# Fitting a Minibinder to a GT2 Glycosyl Transferase

A protein surface that mixes exposed aromatic rings with lysine and arginine poses a problem of chemical matching. Covering the rings releases water, but covering a charge is costly unless a suitable partner takes the water's place. The target here, a GT2 family glycosyl transferase from Bacillota, presents such a surface on its helices.

Target sequence: MKISILMLTHNAPKYVKESIETVKRTTGVDYELIVVDNASKFWTKRLLKKLDSKGYIDKLYLNPENSLFAKGNNIASTMCSEDADMILLLNSDVRINSDDWLSKLVSIHPAEGGISSYGVVETEPIRADGYCMLINRELYDKYKLDEEFAWFWGVTKLESLVLKEGKSIVSVRDHENKIHHYGGKSGKGFKHAAGMGIDIEEVKKWFTTGKVEIIDHLD

Starting minibinder, 68 residues: MYDPNMTFAEYDREFQAGLDRLQKRGHTEAAAALKRALDDLRAAPSRATAEAVLDVADEIEDQGIDVY

Co-folded model of the target and the binder:
Amino acid sequence: MKISILMLTHNAPKYVKESIETVKRTTGVDYELIVVDNASKFWTKRLLKKLDSKGYIDKLYLNPENSLFAKGNNIASTMCSEDADMILLLNSDVRINSDDWLSKLVSIHPAEGGISSYGVVETEPIRADGYCMLINRELYDKYKLDEEFAWFWGVTKLESLVLKEGKSIVSVRDHENKIHHYGGKSGKGFKHAAGMGIDIEEVKKWFTTGKVEIIDHLD
Amino acid sequence: MYDPNMTFAEYDREFQAGLDRLQKRGHTEAAAALKRALDDLRAAPSRATAEAVLDVADEIEDQGIDVY
């Protein structure tokens, strides 16, 4: 099994450095780190080039435009190795706290396919958060992120489509022993109009009838 | 690391911002080194003098000091 980690960057070089450097500690799974930079300023782009030259990044694309969350991740998905079985969406404002964080996420991933995550959105419908979200490559390639939606609703729509297909979601609530999410810092470049045409009742239907499991803590 | 699509004015602005951060954070020796290279760029703008500033920034960062 091989995992393509997709990370979008937009400024905030201290968070970008910490996330990329701490991903390097990962053991127990074959992975590649793909970074798409969404038009960061000079010092962030320089940092990324330096990290890339030191072998911390497997594939780097410096996008001259800020394509935002959905399009940025869809671009990154085109860079996945042909043998990648899984995609991990990973925010650039995280800190990896253990060597086994990714292998443990794989261990709880739905056996018949779906989504697993570190992080739970506690509002109705309770669901996986998008800052560390593992999905089967074939499901991501089929649906992708809808580029008409803000970061939050694009992820929620993808989850609903996975549930509509009869696949499962497993999310870990207390994940601090594995990964810390700083929240909000890199999101300044992702602010835009939300709620552009998402069918809330359709989404609620699939979360109500679908298989969503919440794990309170993962050792 | 040299970007031929950047103008020397753009380099000057970015290098001055890096210098200001080093000074504000109290990295006096790193700031002095960066300033000397930046002064050379200002006196004779060229790829070579811009690369010299980038080389000094690399040396500072190799010591564990962030210029960004």
């Amino acid at each position: 099994m091989k995992i393509s980690i997709l990370m979008l960057t937009h400024n905030a070089p201290k968070y970008v450095k910490e996330s990329i450097e701490t991903v390097k500690r990962t053991t127990g799974v074959d992975y590649e780190l793909i970074v798409v930079d969404n038009a960061s300023k000079f010092w962030t782009k320089r940092l990324l080039k330096k990290l890339d030259s030191k072998g911390y990044i497997d594939k780097l694309y410096l996008n001259p435009e800020n394509s935002l969350f959905a399009k940025g991740n869809n671009i990154a998905s085109t860079m996945c190795s042909e043998d990648a079985d899984m995609i991990l969406l990973l925010n650039s404002d995280v800190r990896i706290n253990s060597d086994d964080w990714l292998s443990k996420l794989v261990s709880i991933h739905p056996a018949e396919g779906g989504i697993s995550s570190y992080g739970v959105v506690e509002t109705e419908p309770i669901r996986a958060d998008g800052y560390c979200m593992l999905i089967n490559r074939e499901l991501y390639d089929k649906y992708k992120l809808d580029e008409e939606f803000a970061w939050f609703w694009g992820v929620t729509k993808l989850e609903s489509l996975v549930l509509k297909e009869g696949k499962s979601i497993v999310s870990v609530r207390d994940h601090e022993n594995k990964i810390h999410h700083y929240g909000g810092k890199s999101g300044k470049g992702f602010k835009h109009a939300a709620g552009m045409g998402i069918d809330i009742e359709e989404v609620k239907k699939w979360f109500t009838t679908g298989k969503v499991e919440i794990i309170d803590h993962l050792d | 690391m040299y970007d031929p699509n950047m103008t020397f004015a753009e380099y000057d602005r970015e290098f001055q911002a890096g210098l200001d951060r080093l000074q504000k954070r109290g990295h006096t020796e790193a700031a002095a080194a960066l300033k000397r290279a930046l002064d050379d760029l200002r006196a004779a703008p060229s790829r070579a003098t811009a690369e010299a500033v980038l080389d000094v920034a690399d040396e500072i960062e190799d010591q564990g000091i962030d210029v960004y």

In the starting design, nonpolar binder residues meet target F42, W43 and L47, while acidic ones pair with target K17, R46 and K50. All structures and outcomes here are computed, and none has been confirmed by experiment. Each mutant is built on and compared with the current lead, the best design so far.

## 1. V67T

V67T is predicted to loosen the binder's hold on the target relative to the starting design. Binder V67, in the C-terminal loop, rests against target W43, and the mutant has no reliably modelled bound position. Threonine keeps valine's branched shape but exchanges a methyl for a hydroxyl, which suggests that this contact needs a nonpolar surface. Valine stays.

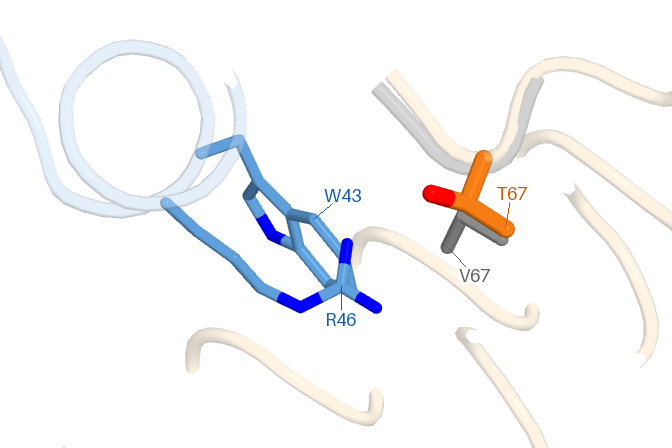
V67T beside target W43 and R46, with the old side chain in gray, the new one in orange and target residues in blue. These views use one predicted model apiece and draw its polar contacts as dashes; the text counts only contacts that most of the models share.

## 2. M6A

When M6A is put into the binder, predicted affinity falls. Binder M6 reaches from the N-terminal loop to target F42, whereas the alanine mutant cannot be placed on the target with confidence. A lone methyl group is probably too short to cover the ring, and the edit is dropped.

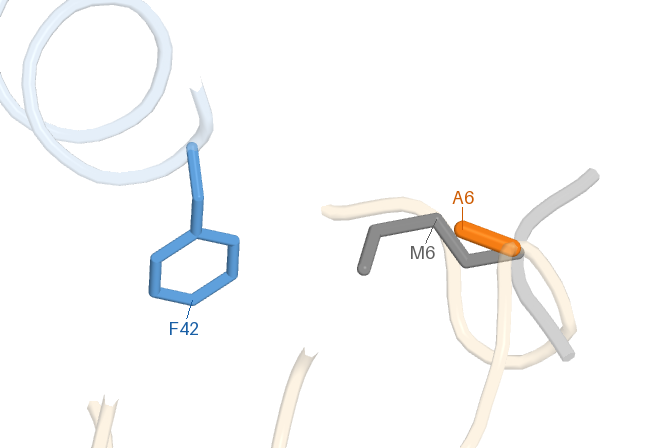
M6A beside target F42.

## 3. L54E

The computed effect of L54E on binding is unfavorable. Binder L54, on helix 3, only grazes target F42 and R46, and with glutamate the arrangement of the complex becomes uncertain. Such marginal contacts explain little, although a charge may be poorly accommodated near the ring or within the binder's own packing. Leucine is retained.

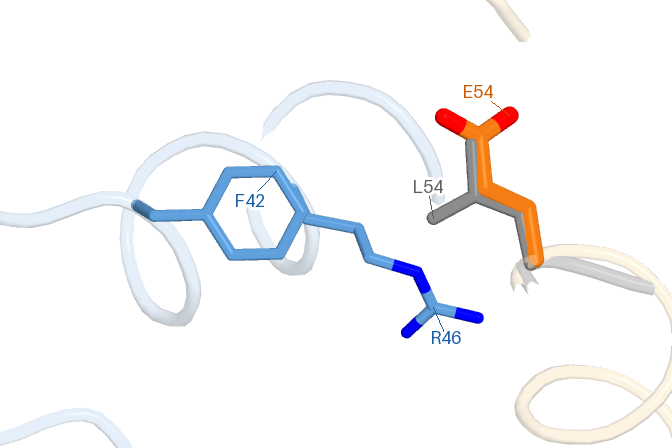
L54E laid onto the earlier design's pose, with target F42 and R46.

## 4. E14R

In this binder, E14R is expected to reduce binding. Binder E14, on helix 1, lies against target F42 and makes a backbone hydrogen bond with target W43. No dependable pose emerges for the mutant. Arginine is longer and oppositely charged, so it may both upset that fit and be repelled by the basic surface. The starting design remains the current lead.

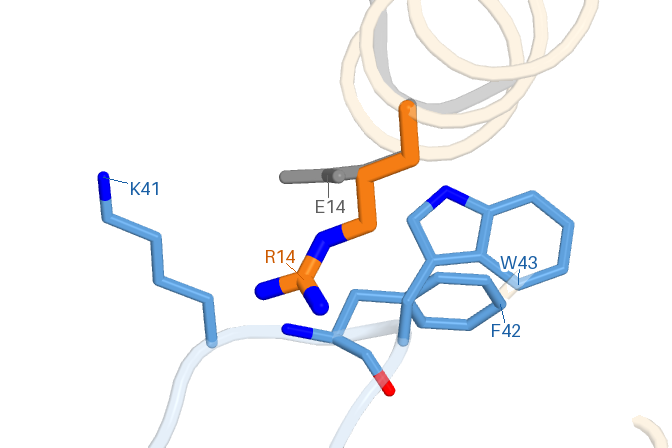
E14R superimposed on the earlier design's pose, with target K41, F42 and W43.

## 5. M6Y

The point about M6Y is that it strengthens the predicted interaction with the target. Tyrosine in this binder loop meets target F42, as methionine does. Its broad, rigid ring plausibly covers the phenylalanine better, a reading consistent with the loss seen for alanine.

Other contacts shift as well. Binder E14 trades its backbone hydrogen bond with target W43 for packing against that residue, and binder A57 no longer packs there. The gain therefore need not come from the ring contact alone. The M6Y mutant becomes the current lead.

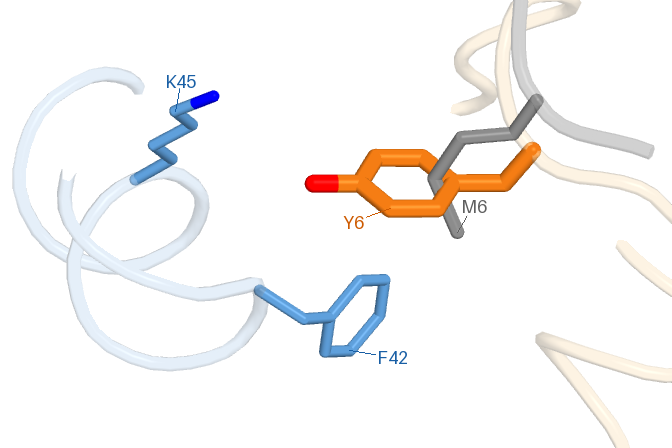
M6Y beside target F42 and K45.

## 6. D3Y

The D3Y mutant is predicted to bind far less strongly than the current lead. In the lead, binder D3 in the N-terminal loop forms a salt bridge with target K49. With tyrosine, no convincing complex is obtained. A bulky neutral ring cannot supply the charge that pairs with lysine, which likely contributes to the loss. Aspartate stays.

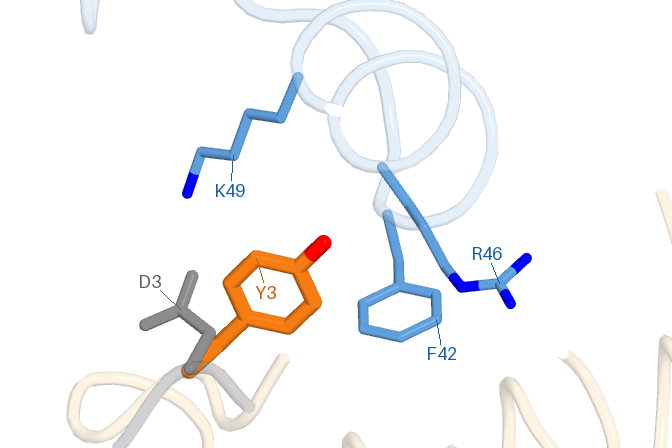
D3Y with target F42, R46 and K49.

## 7. F15K

F15K leaves the modelled hold on the target far looser than that of the current lead. Binder F15, on helix 1, nestles against target F42 and W43, while the mutant's placement is unresolved. Lysine removes an aromatic surface and brings positive charge toward an already basic site, and either change could be costly. The edit is discarded.

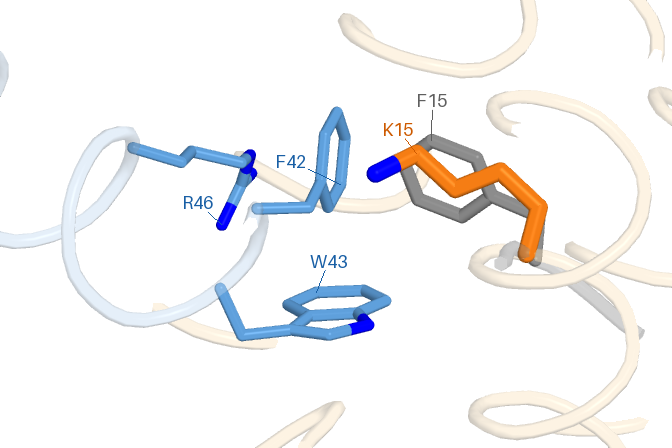
F15K laid onto the earlier design's pose, with target F42, W43 and R46.

## 8. E61M

With E61M in the binder, computed affinity falls. Binder E61, on helix 3, forms salt bridges with target R46 and K50, and the mutant has no trustworthy bound geometry. Methionine offers similar reach without a charge, so the lost ion pairing is the likely cause. The current lead is unchanged.

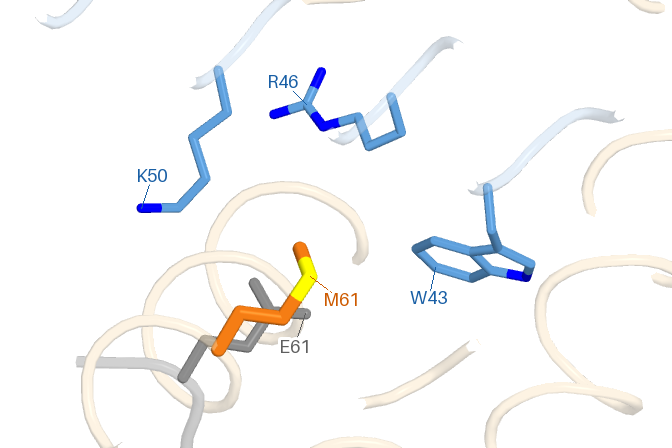
E61M with target W43, R46 and K50.

## 9. E61Q

The predicted effect of E61Q on binding is unfavorable. Glutamine nearly reproduces the shape of binder E61 and can form hydrogen bonds, but its neutral amide cannot make the salt bridges to target R46 and K50. The mutant's position on the target is again uncertain. So close a substitution points to the charge itself as important, and glutamate is kept.

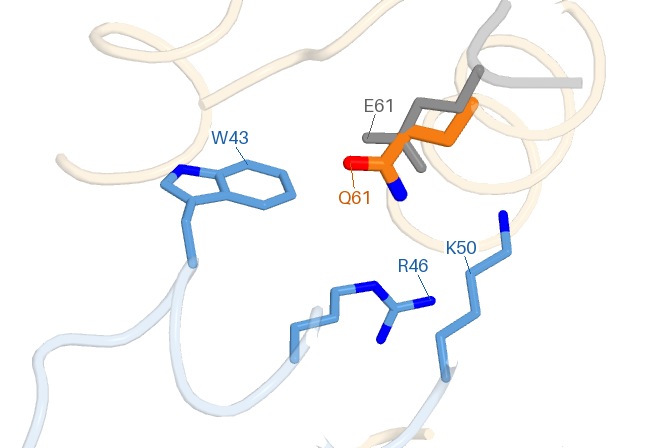
E61Q with target W43, R46 and K50.

## 10. K24R

In this binder, K24R does not appreciably alter predicted binding. Neither lysine nor arginine at this helix 1 position makes lasting contact with the target. Exchanging one positive side chain for another presumably changes little that the target encounters. The edit is not carried forward.

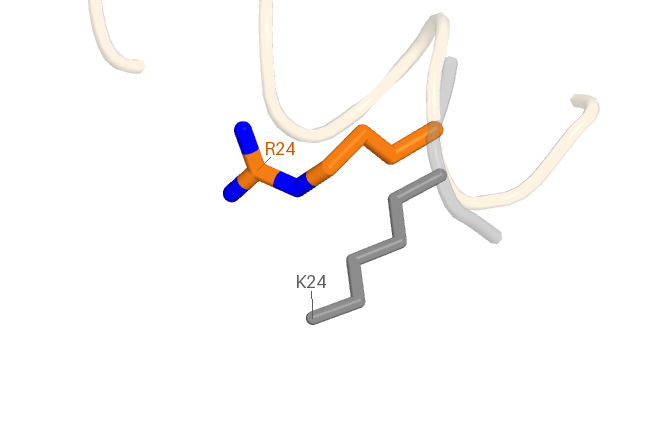
K24R, with no target residue near enough to be drawn.

## 11. E61W

What matters about E61W is that it greatly weakens the modelled interaction. The carboxylate that pairs with target R46 and K50 gives way to a large indole, and the mutant cannot be positioned reliably. The penalty exceeds those of methionine and glutamine, perhaps because crowding adds to the loss of charge. The current lead still carries M6Y alone.

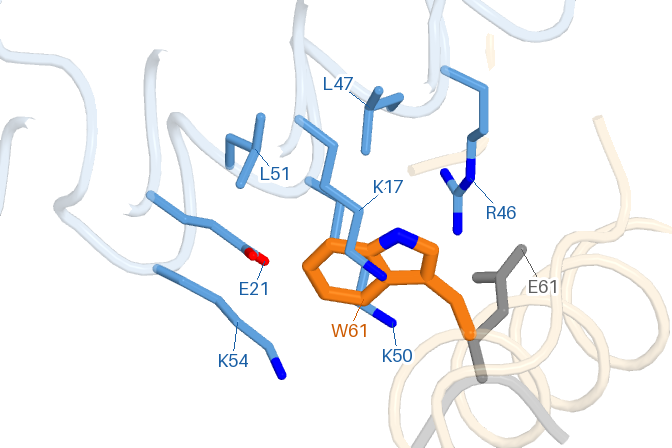
E61W among target residues including K17, E21, R46, K50 and K54.

## 12. A57L

The A57L mutant is predicted to bind far more strongly than the current lead. Binder A57, on helix 3, only brushes target R46, whereas leucine packs against both target W43 and R46. The larger side chain probably fills space beside the indole and the arginine's hydrocarbon stem. Even a charged residue offers some nonpolar surface.

Meanwhile, binder E14 stops packing against target W43, and binder F15 loses its contacts with target F42 and W43. The new fit apparently outweighs these losses. M6Y+A57L becomes the current lead.

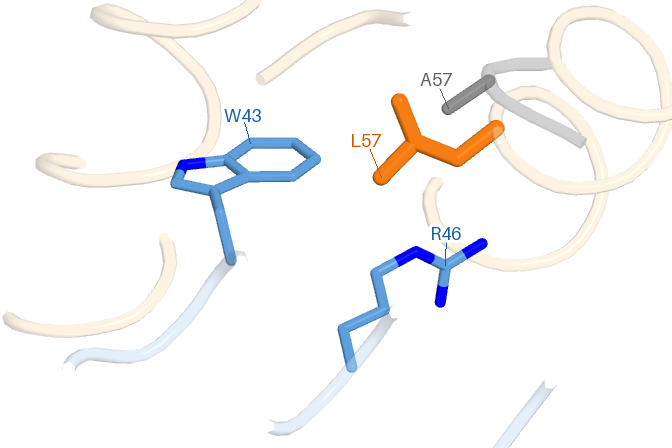
A57L beside target W43 and R46.

## 13. D3W

D3W is expected to leave the binder's hold much looser than that of the current lead. The salt bridge from binder D3 to target K49 disappears, and tryptophan finds no stable partner on the target. Binder F15 regains contact with target F42, evidently without making up the difference. Together with D3Y, this suggests that the loop position is better served by a small acid than by an aromatic ring. Aspartate is retained.

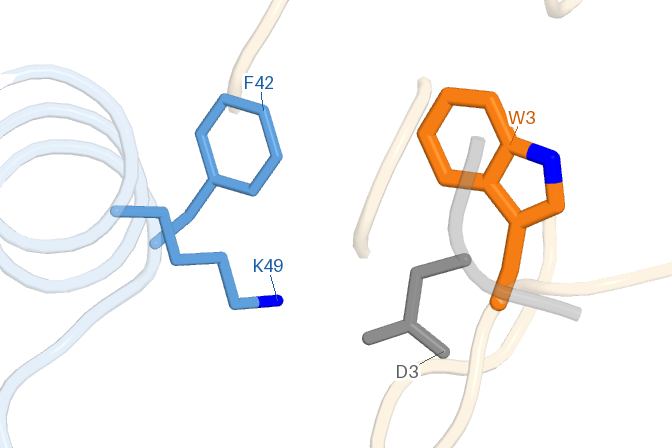
D3W with target F42 and K49.

## 14. E61Y

When E61Y enters the binder, predicted affinity falls. Tyrosine gives up the salt bridges to target R46 and K50, instead lying against target K17, K50 and K54 and hydrogen bonding to target E21. Binder L54 also gains a backbone hydrogen bond with target R46. These new contacts seem to be worth less than the ion pairs they replace, and the edit is set aside.

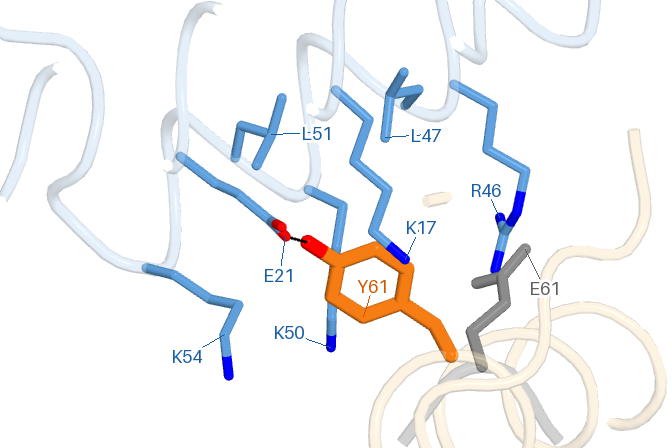
E61Y among target residues including K17, E21, R46, K50 and K54.

## 15. E61D

For E61D, the computed effect on binding is unfavorable. Aspartate preserves the negative charge and still touches target K50, but the salt bridges to target R46 and K50 are lost. Being shorter by a methylene group, it probably cannot bring its carboxylate into position. Binder position 61 thus appears to need reach as well as charge, and glutamate stays.

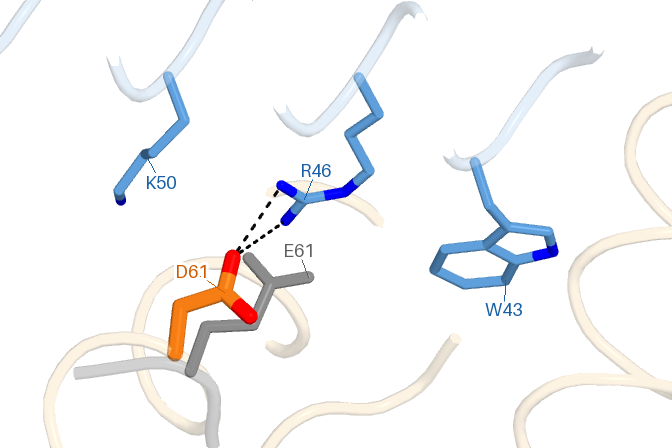
E61D with target W43, R46 and K50.

## 16. Y68F

In this binder, Y68F boosts predicted binding. Binder Y68, at the end of the C-terminal loop, sits against target P13, K14, W43 and L47. Phenylalanine keeps those contacts and adds target K17, against which binder D66 now packs too. Removing the hydroxyl may let the ring settle more closely among the nonpolar groups and lysine stems, or spare the cost of taking a polar group out of water. The edit is carried forward.

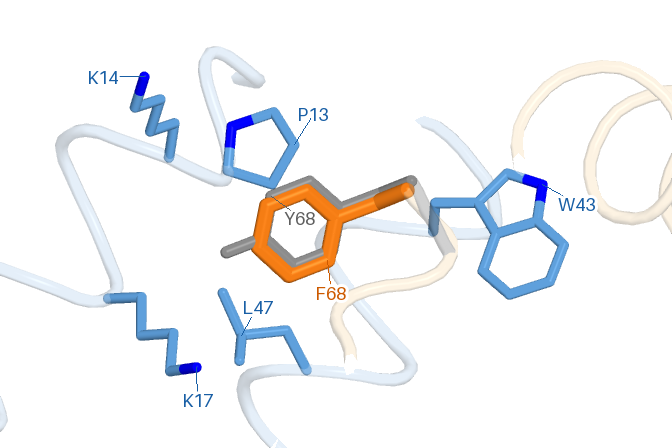
Y68F with target P13, K14, K17, W43 and L47.

## The resulting design

The best design overall is M6Y+A57L+Y68F. It is predicted to bind far better than the starting design, and its interface is modelled with confidence.

Final sequence: MYDPNYTFAEYDREFQAGLDRLQKRGHTEAAAALKRALDDLRAAPSRATAEAVLDVLDEIEDQGIDVF

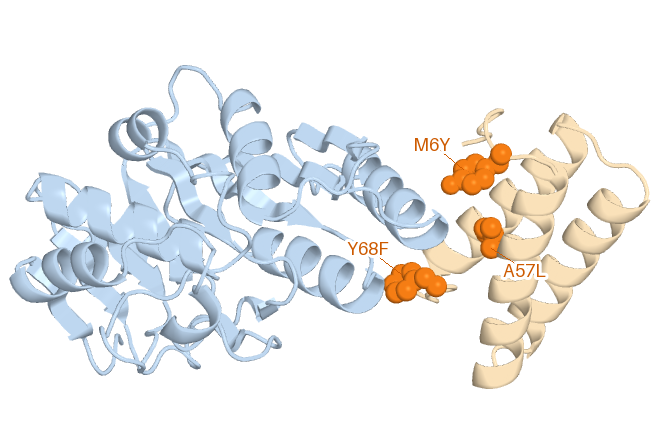
The whole final complex, with the target in pale blue, the binder in pale orange and the side chains of M6Y+A57L+Y68F as orange spheres.

## What this target wants from a binder

The predictions favor close nonpolar coverage of target F42 and W43. On the binder, this means an aromatic ring at position 6, a leucine-sized aliphatic group at 57, nonpolar valine at 67 and phenylalanine in preference to tyrosine at 68. Binder Y11 and E14 also cover target F42, and the glutamate hydrogen bonds to target W43.

Around that center, the predictions favor acids that reach the target's basic side chains. Binder D58 and E61 pair with target R46 and K50, binder D62 with target K50 and K54, and binder D66 with target K17. Of these binder positions only 61 is varied, and there glutamate outperforms every alternative tried. Binder D3 and F15 are also worth keeping, since their replacements lower predicted binding sharply, although neither is among the final interface contacts.

The changes to avoid, by these predictions, are neutralizing or shortening binder E61, replacing binder D3 with a large ring, shrinking binder position 6, making position 67 polar, and introducing positive charge at 14 or 15 or negative charge at 54.